Substitutions in a minibinder against ribosomal protein S18-alanine N-acetyltransferase

The target is ribosomal protein S18-alanine N-acetyltransferase from Negativibacillus.

Target sequence: MEEQGQSITVVPMQPCHIEELERLEKECFSTPWSFDALVSELSNPLAVFRVAEIGGRVAGYVGMQHIVDEGYICNIAVFPQFRRLGVATRLMETLDEYAKENDMASISLEVRESNVSAQQFYDKFDFEVVGHRKNFYSNPTEDALIMTKTYGGIFS

Starting binder sequence: NKIERILEEYAELRRRVRMTDDEEEIMEYILDFLEYAKEVNDDDDEEIIKLIAQLLKSLFQYLFHPHP

Folding the sequences together gives this model.
Amino acid sequence: MEEQGQSITVVPMQPCHIEELERLEKECFSTPWSFDALVSELSNPLAVFRVAEIGGRVAGYVGMQHIVDEGYICNIAVFPQFRRLGVATRLMETLDEYAKENDMASISLEVRESNVSAQQFYDKFDFEVVGHRKNFYSNPTEDALIMTKTYGGIFS
Amino acid sequence: NKIERILEEYAELRRRVRMTDDEEEIMEYILDFLEYAKEVNDDDDEEIIKLIAQLLKSLFQYLFHPHP
């Protein structure tokens, strides 16, 4: 009955989200964050964690550390049943708005070299490859690309 | 203020750690940060100690459980 037509609401991560986020982590990642790691971010003053809800359910989330004028995305995930609904786009737009409101200089992330679809998604948000890390990921072992979006500057 | 100084040094730590795959260098950078943070927090302010612990926790999460 309730389907893709429902609106996506993005809110700050709250204690009530943690159980669903732990399930999301286990479903999406070979090395998921633990319940305790997610809980610790609730009290982290540098944490910028946002949860996308559809119909009162967690659809996905993003987590970023805001350090001085730089952002480091550490988590982004969407439940498979909520993919292709624009959830990841809304989450990234929320971080983009946060970065502009807070006069941030950049946001960076790492992505598996083999994850071409994620790289293309980040490219659409003006992230550019700026580096490469050998064997950064495990299960399986894989290199990472470092991608950065720069804010506020005039390219010259 | 002490918090700003520690956060600026932590930002530098994150940049240095990103530039190397060498675990020994990473450990040296972490120890340098901790030495600096201890010097800044010379009166052992407990809120600053909690901040440092959270910063290290986030760094280790990044190093050992990274996500795209």

All structures and effects on binding are computed, not measured, and reflect how a structure predictor judges the interface.

1. R15->L, in helix 1 of the binder, is expected to reduce affinity sharply. R15 forms a salt bridge with target E70, and with leucine there the binder can no longer be placed on the target with confidence. Leucine cannot pair with a carboxylate, which suggests that this charge pair helps anchor the helix. The starting design remains the running best.

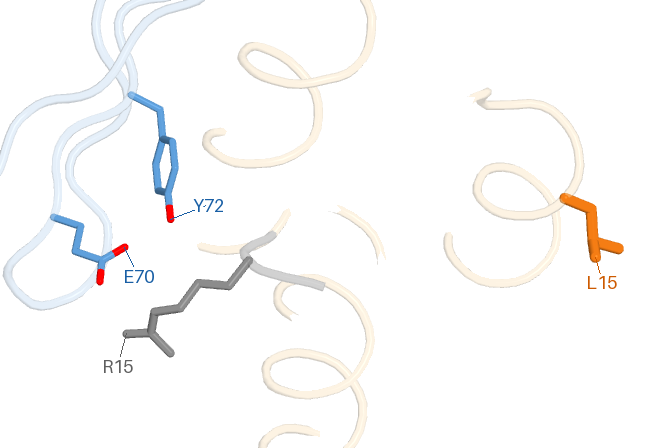
R15->L laid onto the earlier design's pose, with the old side chain in gray, the new one in orange and target E70 and Y72 in blue. Each close-up shows one of several predicted models, with close polar atoms joined by dashes; the text counts only contacts that most of the models share.

2. I26->Q in helix 2 and L51->I in helix 3 are together expected to hurt binding. Position 26 only grazes target R133 with either side chain, while position 51 loses its faint contact with target P45. A polar glutamine may disturb the binder's own packing, or the branched isoleucine may suit the helix less well, but the effects cannot be separated. Neither is kept.

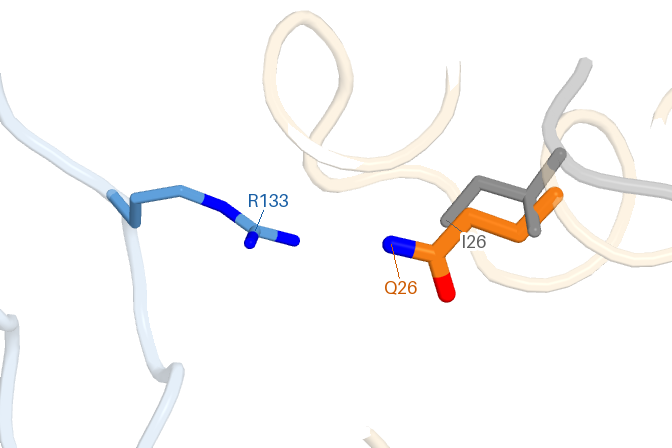
I26->Q beside target R133.

3. I26->V alone is expected to hurt badly and is dropped. The isoleucine lies at the very edge of contact with target R133, yet the valine variant has no reliable binding pose. So marginal a contact does not explain the loss; I26 may instead support the packing between the binder's helices.

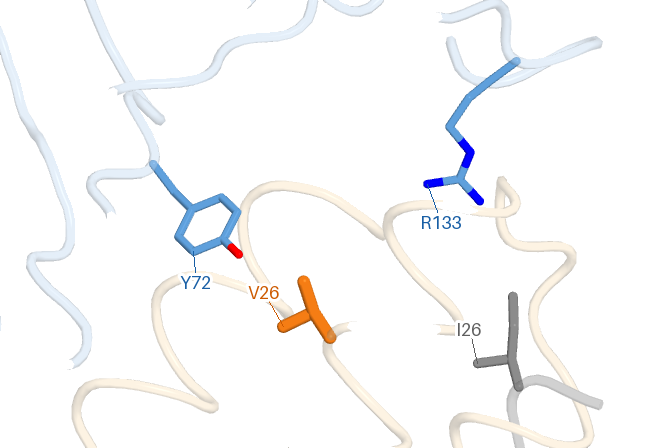
I26->V laid onto the earlier design's pose, with target Y72 and R133.

4. T20->S, in the loop after helix 1, and F64->N, at the end of helix 3, are jointly expected to enhance affinity. Serine keeps threonine's backbone hydrogen bond to target R133, and position 64 has no consistent target contact before or after. Binder D21 even loses its salt bridge with R133. The contacts do not account for the gain, and neither substitution can take sole credit. Both enter the running best.

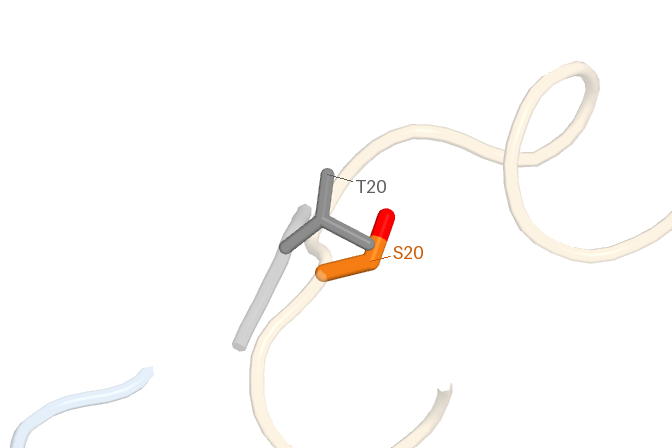
T20->S, with no target residue near enough to be drawn.

5. P68->K, at the binder's C-terminus, is expected to reduce affinity. Proline rests against target F29, R112 and Y137, whereas lysine brushes F29, I76, E110, Y137 and nearby residues without settling on any. A flexible, charged chain seems a poor replacement for a compact ring among these aromatics, and proline stays.

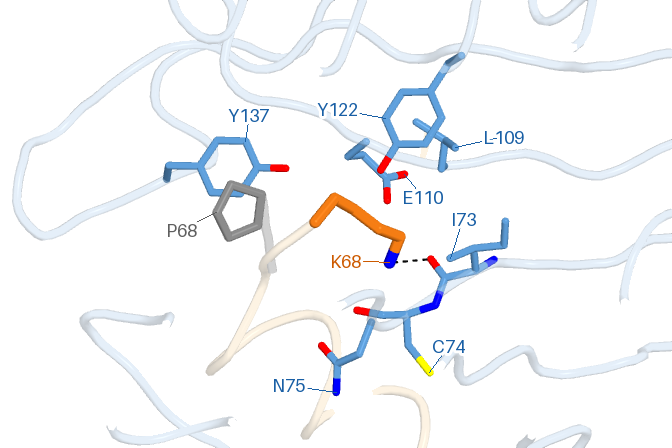
P68->K among target C74, N75, L109, E110, Y122 and Y137.

6. H65->Y, in the binder's C-terminal tail, is expected to leave affinity about the same. The backbone hydrogen bond to target W33 survives, and tyrosine adds packing against target T31. Nearby, binder P68 trades target F29 for I76. The position may be tolerant because its bond comes from the main chain. The running best keeps histidine.

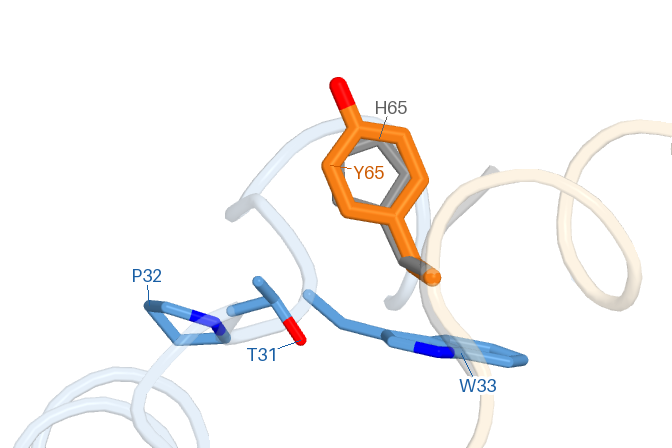
H65->Y with target T31, P32 and W33.

7. L55->A, in helix 3, is expected to help. Leucine lies against target L46, which alanine hardly reaches. However, binder L51 now packs against target P45 and L46, and binder Q54 hydrogen-bonds to the backbone of target S43. The smaller side chain plausibly lets the helix seat better, outweighing losses such as the bond from binder S58 to target N44. Alanine is carried forward.

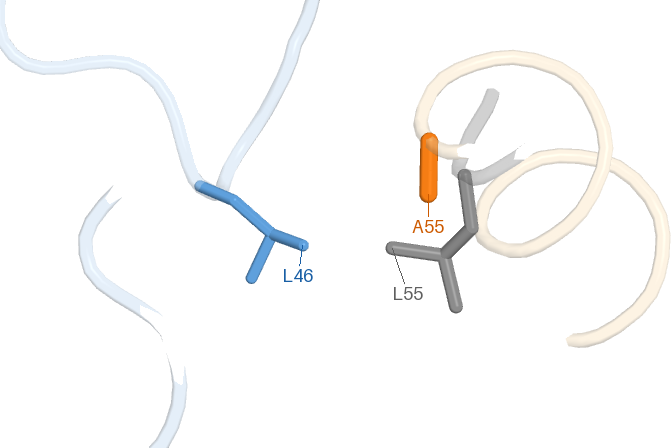
L55->A next to target L46.

8. With E8->Y in helix 1, no real change in affinity is expected. Glutamate and tyrosine both merely skim target V68, so the ring apparently finds little surface to cover. The substitution is not adopted.

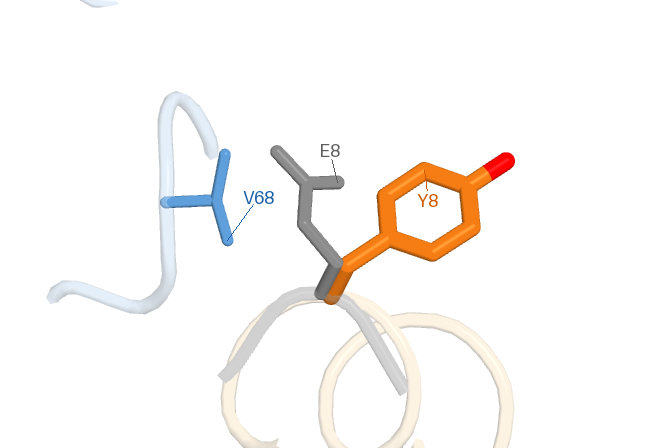
E8->Y near target V68.

9. K57->S, in helix 3, is expected to be neutral. Serine gives up most of lysine's contact with target S40. Binder S58 switches its hydrogen bond from target Q65 to N44, and binder H65 gains contacts with target P32 and W33. These shifts may offset one another, and the running best is unchanged.

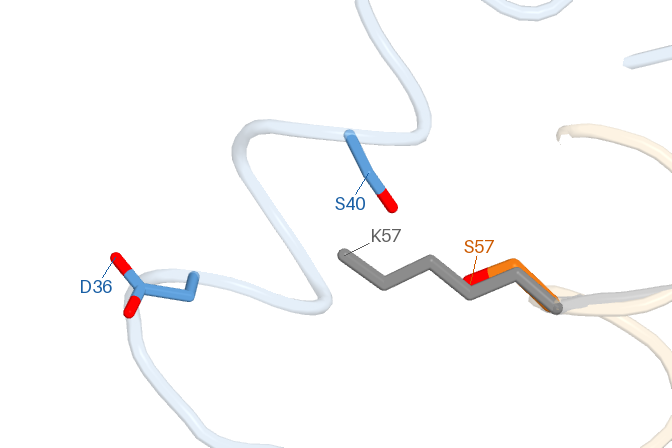
K57->S with target D36 and S40.

10. The loop substitutions S20->G and P68->I are together expected to reduce affinity. Position 20 remains barely in reach of target R133. Isoleucine exchanges proline's packing on target F29 and R112, and its backbone bond with R112, for contacts with target I73, C74, L109, E110, Y122 and Y137. Binder Y62 also loses its hydrogen bond to R133. A displaced tail or a looser glycine loop could be responsible, and both substitutions are discarded.

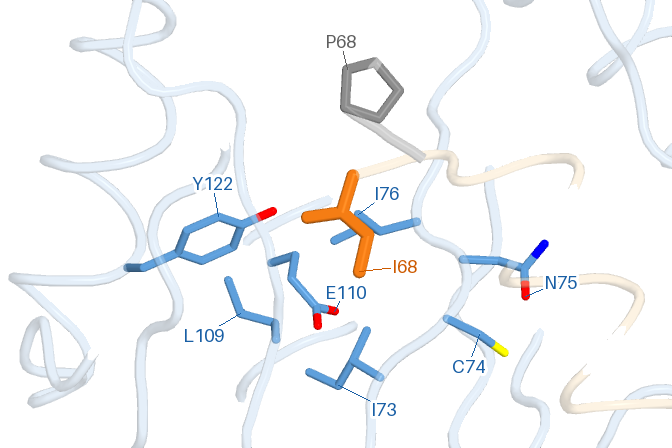
P68->I among target I73, C74, L109, E110 and Y122.

11. R18->Y, in helix 1, is expected to hurt. Arginine hydrogen-bonds to target S108, lies against target I146 and makes a backbone bond to target R133. Tyrosine packs among target Y72, S108, E110 and I146, and bonds to E110 and the backbone of target L109. Yet both position 18 and binder Y62 lose their bonds to R133, so the rigid ring may gain its contacts at the expense of better ones. It is not kept.

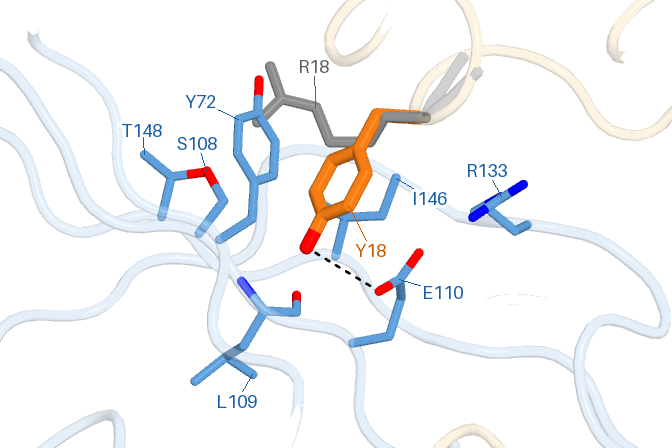
R18->Y with target Y72, S108, L109, E110, R133 and I146.

12. Pairing P66->Y with H67->Q in the tail is expected to reduce affinity greatly. Proline sits against target F136 and Y137, while tyrosine moves to target C74. Histidine hydrogen-bonds to target E25, I76 and Y137 and packs against target F29, Y61 and N75; glutamine retains only F29. Binder H65 also loses its bonds to target T31 and W33. The loss of this network probably explains the result, though the blame cannot be divided. Neither is retained.

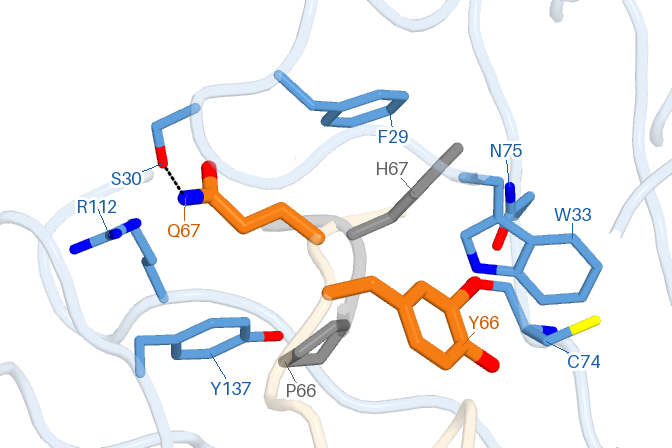
P66->Y and H67->Q with target F29, W33, C74, N75 and Y137.

13. L51->Y, in helix 3, is expected to hurt binding and is set aside. Both side chains cover target P45 and L46, so the local contacts offer no explanation. Farther away, binder Y62 loses its hydrogen bond to target R133, which may signal an unfavorable shift of the helix.

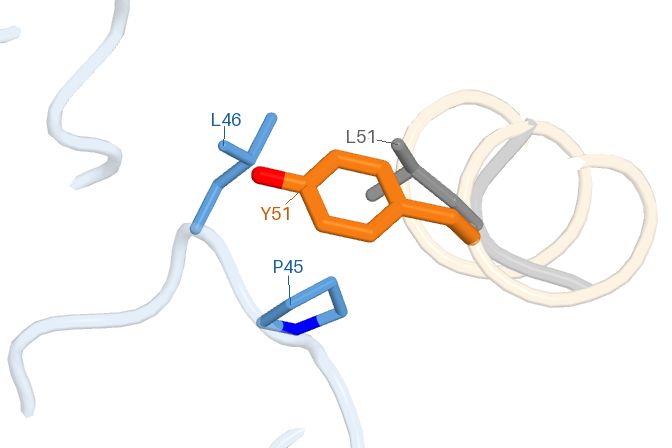
L51->Y beside target P45 and L46.

14. L63->T, in helix 3, is expected to hurt severely. Leucine makes only glancing contact with target R133 and F136, and threonine has no lasting contact at all. Binder Q54 lets go of target S43 and N44, and the bond from binder Y62 to R133 breaks. Threonine is smaller, more polar and less suited to helices, so it may undermine the structure that positions these residues. Leucine stays.

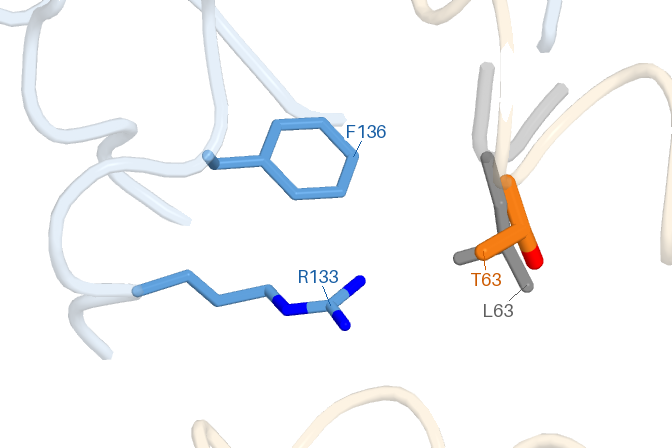
L63->T near target R133 and F136.

15. L51->W is expected to make little difference to affinity. Like leucine, tryptophan lies against target P45 and L46, and binder Y62 keeps its bond to target R133. Bulk alone is therefore unlikely to explain the tyrosine result in round 13. The running best retains leucine.

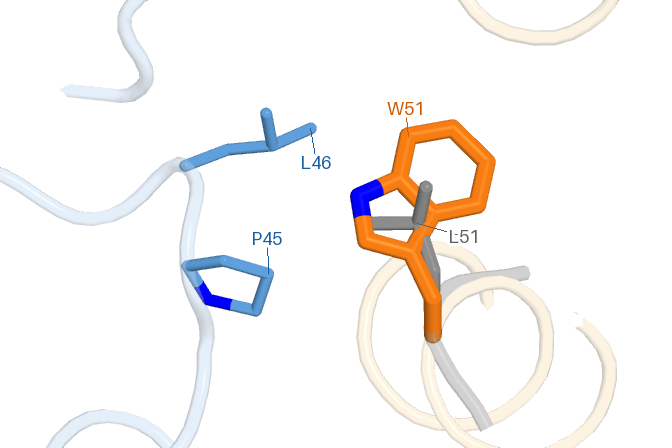
L51->W beside target P45 and L46.

16. Affinity is expected to hold steady with E8->R. Arginine packs against target V68, which glutamate only skims, but neither the added contact nor the reversed charge seems to matter at this peripheral site. E8 remains.

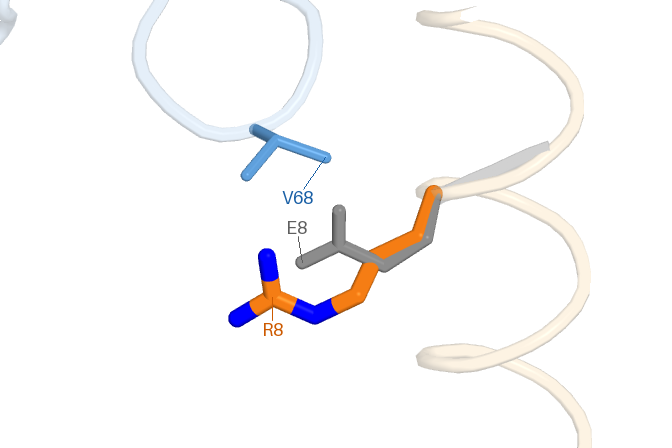
E8->R near target V68.

17. L7->F, in helix 1, is expected to reduce affinity. Either residue contacts target L46, but with phenylalanine present, binder L51 loses L46, binder Q54 loses a bond to target S43, and binder Y62 leaves target C74. The larger ring may crowd the patch it shares with helix 3. It is not carried forward.

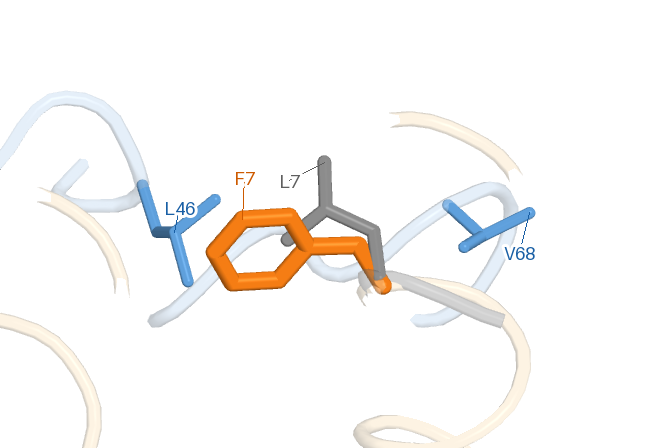
L7->F with target L46 and V68.

18. R18->M is expected to enhance affinity. Methionine gives up arginine's hydrogen bond to target S108 but packs against it and target Y72, while preserving contact with target I146 and the backbone bond to target R133. Taken with round 11, this suggests that the site prefers a flexible, uncharged chain to either a charge or a rigid ring. Methionine joins the running best.

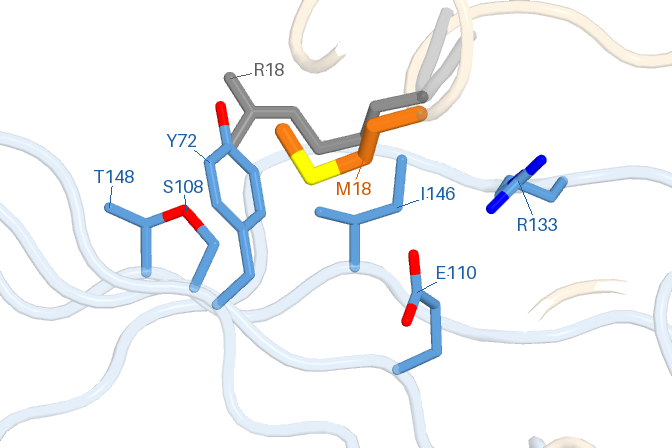
R18->M with target Y72, S108, R133 and I146.

The best design overall comes from round 18 and carries R18->M, T20->S, L55->A and F64->N. It has a confidently modelled interface and is predicted to bind far better than the starting design.

Final binder sequence: NKIERILEEYAELRRRVMMSDDEEEIMEYILDFLEYAKEVNDDDDEEIIKLIAQALKSLFQYLNHPHP

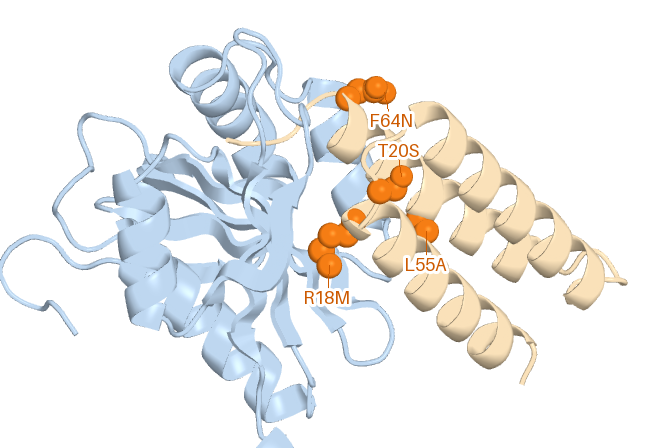
The final complex, with the target in pale blue, the binder in pale orange and the side chains that differ from the start as orange spheres.

On helix 1, the predictions favor arginine at 15 to pair with target E70, and methionine at 18 against target Y72, S108 and I146. Leucine is preferred to phenylalanine at 7, beside target L46. Binder Y10 and R14, neither of them varied, cover target I67.

On helix 3, they favor a small residue at 55, with leucine or tryptophan at 51 over target P45 and L46. The polar binder residues Q54 and S58 bond to target S43 and to target E41 and Q65, respectively. Binder Y62 bonds to target E110 and R133. Its R133 bond disappears in several variants predicted to be weaker, so it looks worth protecting, although Y62 itself is never substituted.

In the tail, the predictions favor keeping P66, H67 and P68, with the prolines against target F136, Y137, F29 and R112, and the histidine bonded to target E25. Binder S20 and N64 are supported only as a pair, while positions 8, 57 and 65 tolerate the substitutions tried without benefit. The predictions argue against removing the charge at 15, placing tyrosine at 18 or 51, or replacing binder I26 or L63 with smaller or more polar residues, even though those two scarcely meet the target.